Client: The target is a RidA family protein from Bacteroidota.

Target sequence: MKQLSLIMLALFMGCVTFAQTHPYKEKFHFTLGQQDTVGGYTQVIRTGNTIYVSGTVATNITEKDVAYVYKVIEKSLAHFGASLKHVMKETIYTTDIEAMKALNHVRKKAYGGDYPTSTWVQISRLFMPEAKLEIEVVAVLPENK

Starting binder: EELDAEDYADLDEDELGELFQKMLVQAIGDVFDQSGDDEDEDEAFDGAIDRYNEMFQAILEARR

Consultant: Every structure and outcome here is a computed prediction, not an assay result.

Client: Binder Val25 touches target Val57. Does Val25Trp make the binder stickier in the predictions?

Consultant: No, about equally sticky, so valine stays. Tryptophan also reaches target Ala58, Thr59, Asp65, Tyr68 and Val69, suggesting room for bulk but little reward.

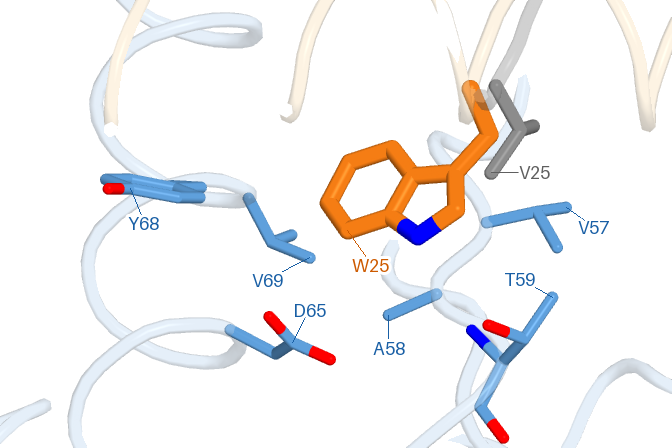
Val25Trp near target Val57 and Tyr68, with the old side chain gray, the new orange and the target blue. These views use one predicted model apiece and draw its polar contacts as dashes; only those that persist from model to model count as bonds in the text.

Client: Binder Lys22 meets target Met128 and salt-bridges Glu130; binder Phe45 rests against target Phe30 and Lys75. Do Lys22Asp and Phe45Arg push predicted affinity up or down?

Consultant: Down, and the binder cannot be placed reliably. Either swap may bring like charges together.

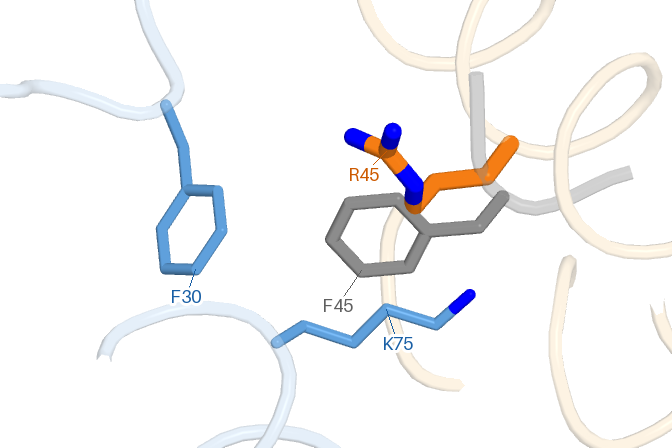
Phe45Arg with target Phe30 and Lys75.

Client: Binder Val25, Ile28 and Ile49 touch target Val57, Tyr68 and Phe30, respectively. Does predicted binding survive Val25Thr, Ile28Leu and Ile49Met?

Consultant: Yes, intact, though none is kept. Threonine shifts to target Met128, leucine adds Phe30 and Val72, and methionine retains Phe30. These shapes seem tolerated.

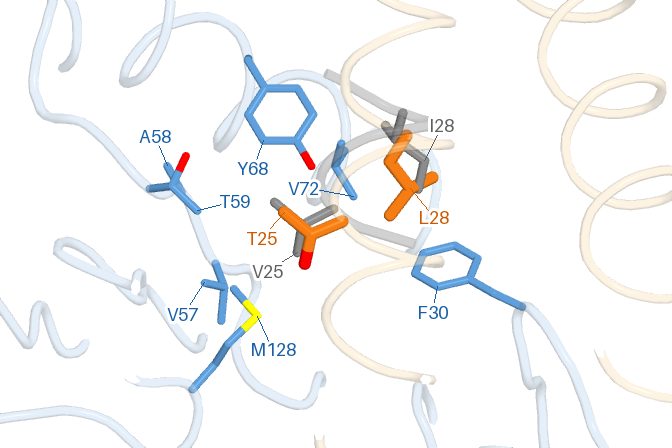
Val25Thr and Ile28Leu near target Phe30, Tyr68 and Met128.

Client: Binder Asp14 has no steady target contact. Does Asp14Gly make the modelled binder stickier?

Consultant: Yes, and this becomes the working design. Glycine only grazes target Phe127, but binder Glu18 and Phe20 gain target Pro129 and Val38, so the benefit may be indirect.

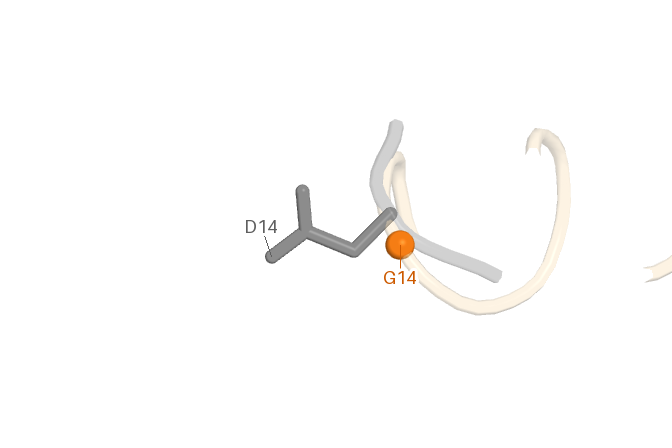
Asp14Gly, with no target residue close enough to draw.

Client: Gly29, in the binder's first helix, brushes target Tyr68; Glu41, in its second, salt-bridges target Lys71. Which way do Gly29Gln and Glu41Phe push predicted affinity?

Consultant: Up, and both join the working design. The pose shifts: glutamine hydrogen-bonds to target Thr59 and Asp65, while phenylalanine lies against the target helix at Tyr68, Lys71 and Val72. Polar pairing, greasy burial or both could help.

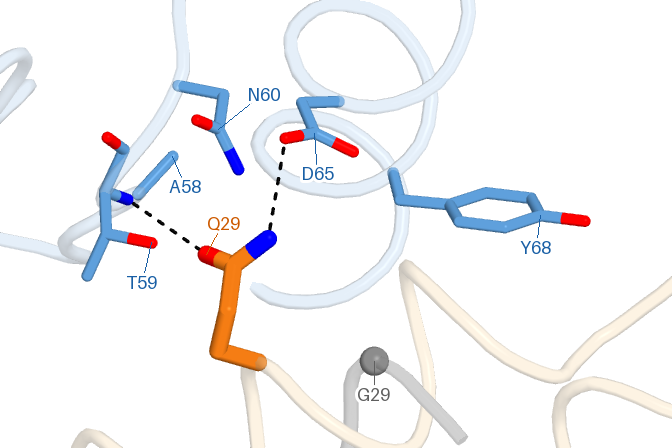
Gly29Gln near target Thr59 and Asp65.

Client: Binder Glu18 and Val31 graze target Met128 and Tyr68; binder Asn53 touches target Thr31 and hydrogen-bonds to Leu32's backbone. Does predicted binding survive Glu18Arg, Val31Leu and Asn53Phe?

Consultant: No, it weakens greatly. Arginine grazes target Phe127, leucine has no steady partner, and phenylalanine moves to target Gln34. Losing the backbone bond is one plausible cause.

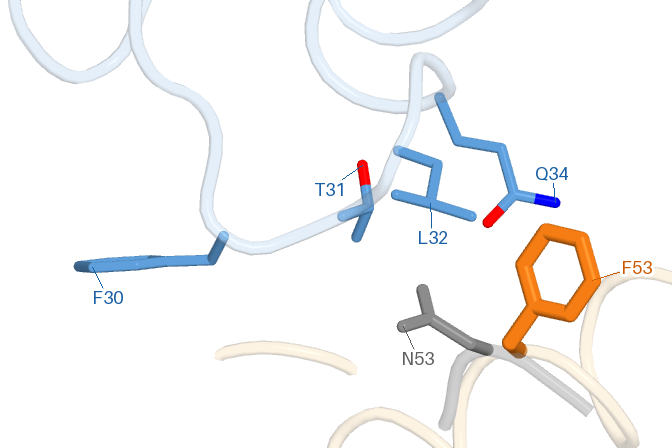
Asn53Phe near target Leu32 and Gln34.

Client: Binder Gln29 bonds to target Thr59 and Asp65, Phe45 contacts target Phe30, Val72 and Lys75, and Leu60 skims target Gln34. Do Gln29Asp, Phe45Leu and Leu60Lys make the modelled binder stickier?

Consultant: No, far less sticky. Aspartate keeps target Thr59 but sits near negative Asp65, leucine retains only target Lys75, and lysine finds no steady contact. Repulsion and lost aromatic packing are both suspects.

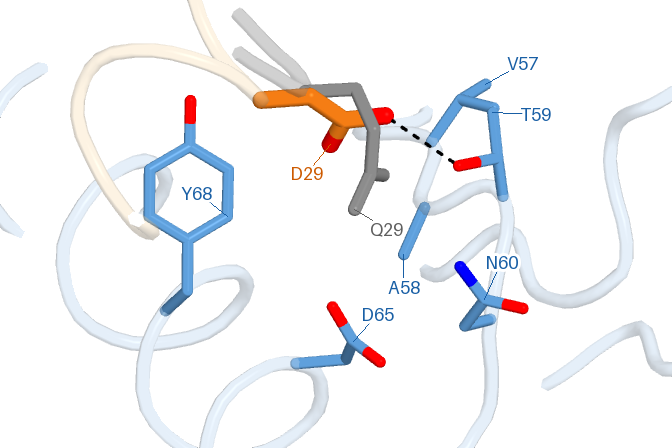
Gln29Asp near target Thr59 and Asp65.

Client: Binder Ile49 leans on target Phe30. I'd welcome your opinion on whether Ile49Leu pushes predicted affinity up or down.

Consultant: Down. Leucine still meets Phe30, but binder Gln21 and Gln29 lose hydrogen bonds to target Tyr41 and Asp65. Different branching may reseat the helices.

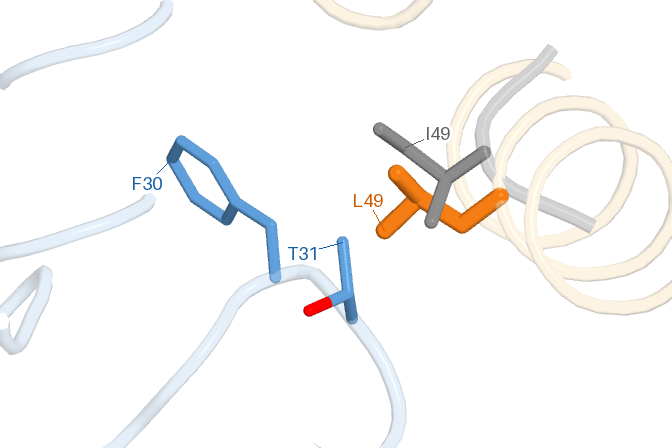
Ile49Leu near target Phe30 and Thr31.

Client: Binder Glu18 skims target Met128, and Phe45 meets target Phe30, Val72 and Lys75. Does predicted binding survive Glu18Tyr and Phe45Tyr?

Consultant: No, it weakens. Tyr18 covers target Met128 and Pro129 and hydrogen-bonds to Glu130, but Tyr45 loses target Val72. Its hydroxyl may suit that greasy patch poorly.

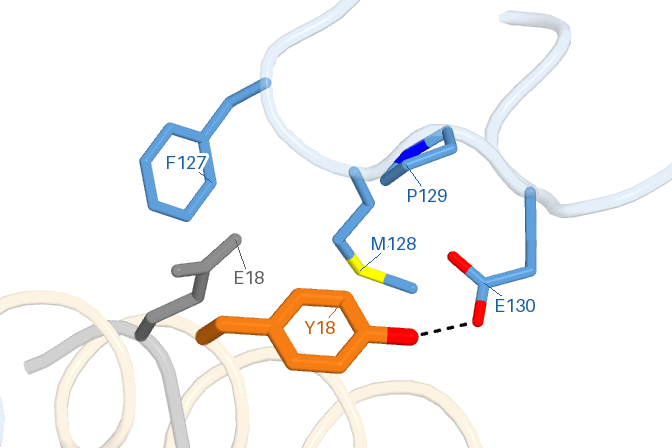
Glu18Tyr near target Met128, Pro129 and Glu130.

Client: Binder Leu16 touches target Val38, Ser35 meets target Lys64 and Tyr68, and Asp38 salt-bridges target Lys71. Do Leu16Ile, Ser35Leu and Asp38Glu make the modelled binder stickier?

Consultant: No, about equally sticky, so the working design stands. Isoleucine loosens its contact, leucine keeps serine's, including a main-chain hydrogen bond, and glutamate drops the salt bridge, which seems dispensable.

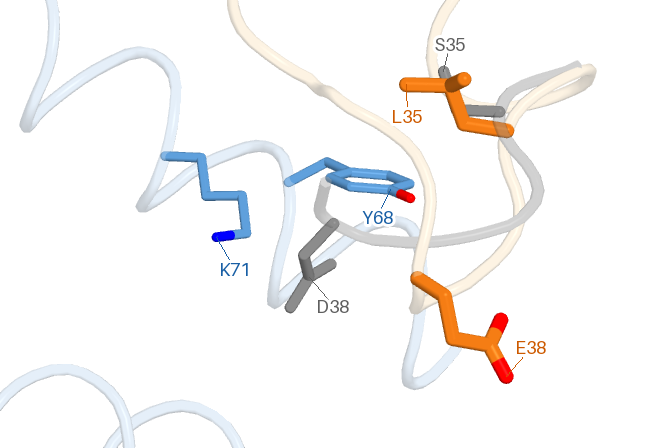
Ser35Leu and Asp38Glu near target Tyr68 and Lys71.

Client: Binder Ser35 meets target Lys64 and Tyr68, Asp46 salt-bridges target Lys75, and Asn53 bonds to target Leu32. Do Ser35Tyr, Asp46Met and Asn53Tyr raise or lower predicted affinity?

Consultant: They lower it. Tyr35 has no steady contact, methionine only brushes Lys75, and Tyr53 moves to target Gln34. Each gives up a polar link, so any could be responsible.

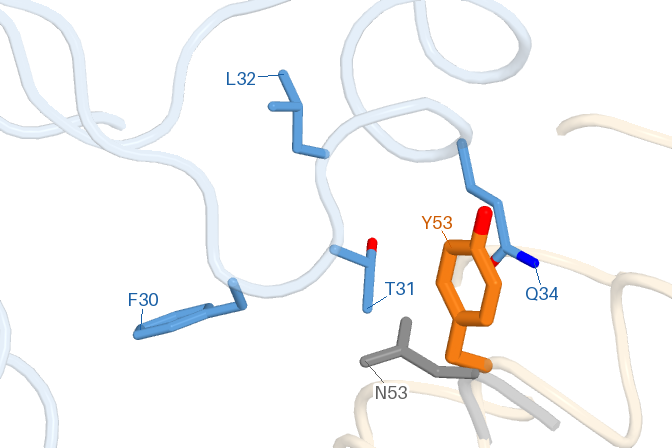
Asn53Tyr near target Leu32 and Gln34.

Client: Binder Leu16 rests on target Val38, and Val31 grazes target Tyr68. Does predicted binding survive Leu16Tyr and Val31Leu?

Consultant: No, it weakens. Both new side chains only skim those partners, and binder Phe32 loses target Ala58. The contacts offer no clear explanation.

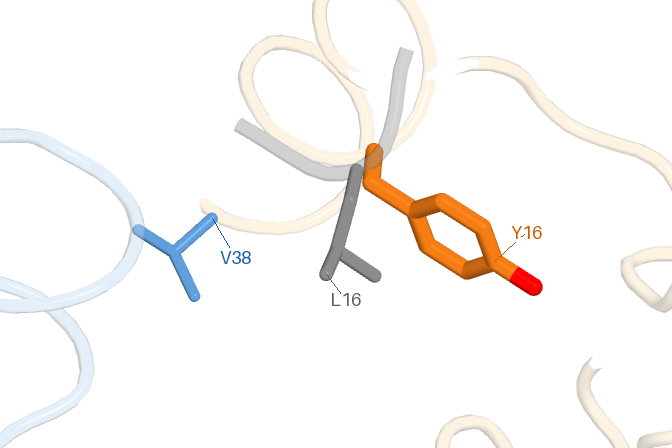
Leu16Tyr near target Val38.

Client: Binder Gly17 and Ile28 brush target Val38 and Val72, while Asn53 holds target Thr31 and Leu32. Do Gly17Ala, Ile28Met and Asn53Ser make the modelled binder stickier?

Consultant: Yes, far stickier, and all enter the working design. Alanine grazes target Val38 and Phe127, and methionine settles against target Phe30 and Tyr68. Serine keeps asparagine's contacts and adds a backbone hydrogen bond to target Gln34. A steadier helix, flexible packing and a compact fit against the loop could each contribute.

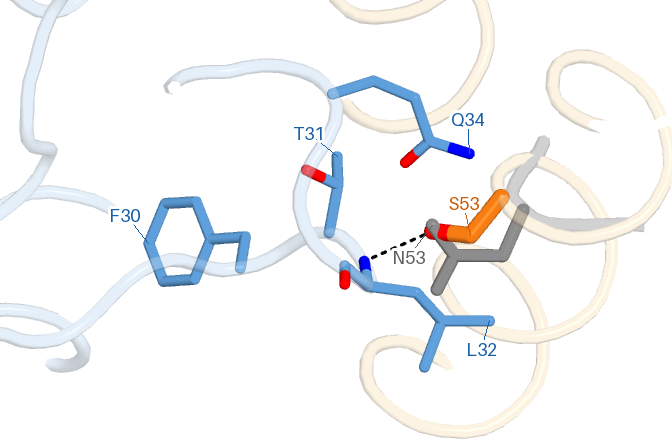
Asn53Ser near target Thr31, Leu32 and Gln34.

Client: Binder Phe45 now touches target Phe30 and Lys75. Does Phe45Tyr alone push predicted affinity up or down?

Consultant: Sharply down. The ring keeps both partners, but binder Gln21 and Ser53 lose hydrogen bonds to target Tyr41 and Leu32. Accommodating the hydroxyl may disturb the wider fit.

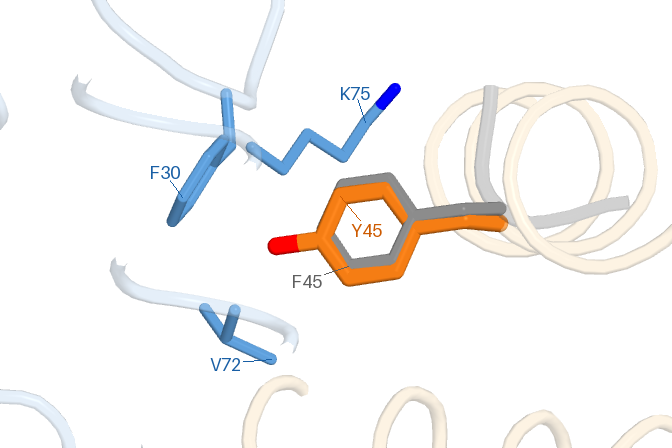
Phe45Tyr near target Phe30, Val72 and Lys75.

Client: Binder Lys22 meets target Met128 and Glu130, Leu24 meets target Thr31 and Gln35, and Val25 meets target Val57 and Met128. Does predicted binding survive Lys22Arg, Leu24Met and Val25Thr?

Consultant: Yes, intact, though none is adopted. Arginine preserves the salt bridge to target Glu130, methionine keeps Gln35, and threonine keeps Met128. Similar charge and size apparently suffice.

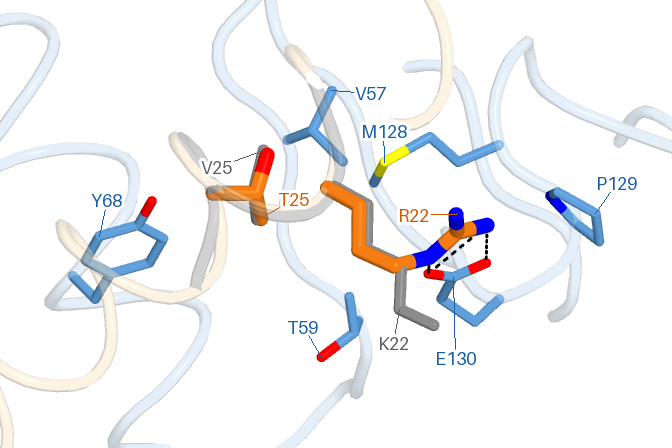
Val25Thr and Lys22Arg near target Val57, Met128 and Glu130.

Client: Binder Phe20 spans target Thr31, Gln34, Gln35 and Val38. Does Phe20Leu make the modelled binder stickier?

Consultant: No, far less sticky. Leucine holds only the glutamines, and binder Leu16 and Leu24 lose target Val38 and Thr31. The broad ring probably supports this whole patch.

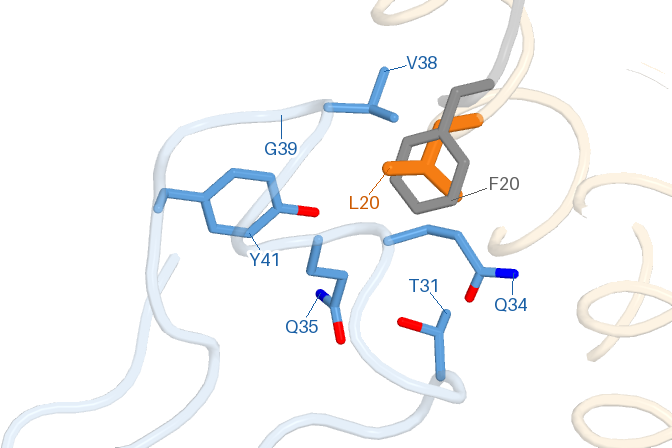
Phe20Leu near target Thr31, Gln34, Gln35 and Val38.

Client: Which design is best overall?

Consultant: The one carrying Asp14Gly, Gly17Ala, Ile28Met, Gly29Gln, Glu41Phe and Asn53Ser. It is predicted to bind far better than the start, with a confidently modelled interface.

Final binder: EELDAEDYADLDEGELAELFQKMLVQAMQDVFDQSGDDEDFDEAFDGAIDRYSEMFQAILEARR

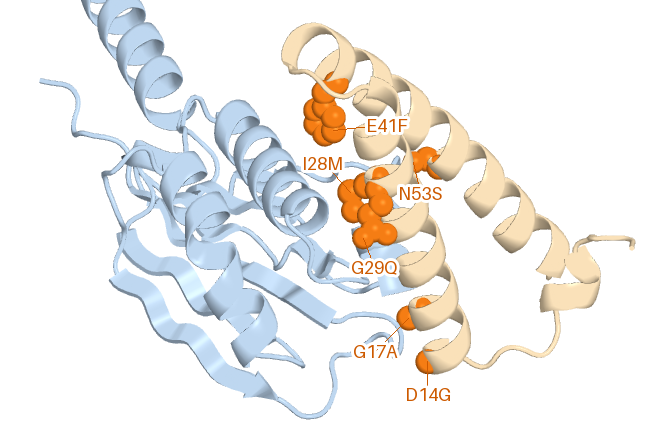
The final complex, with the target pale blue, the binder pale orange and changed side chains as orange spheres.

Client: What does this target want from a binder?

Consultant: The predictions most clearly favor binder Phe20 against target Thr31 and Val38, and binder Phe45 and Ile49 against target Phe30. Even Phe20Leu, Phe45Tyr or Ile49Leu alone lowers predicted affinity. Glycine is also preferred over aspartate at binder position 14.

With less certain individual credit, they favor greasy binder Met28 and Phe41 along the target helix bearing Tyr68 and Lys71, and neutral hydrogen bonders Gln21, Gln29 and Ser53 facing target Tyr41, Thr59 and Leu32. A positive charge at binder position 22 suits target Glu130, while position 25 is forgiving. Combined swaps argue for avoiding acids at binder positions 22 and 29, and bulky rings at 53.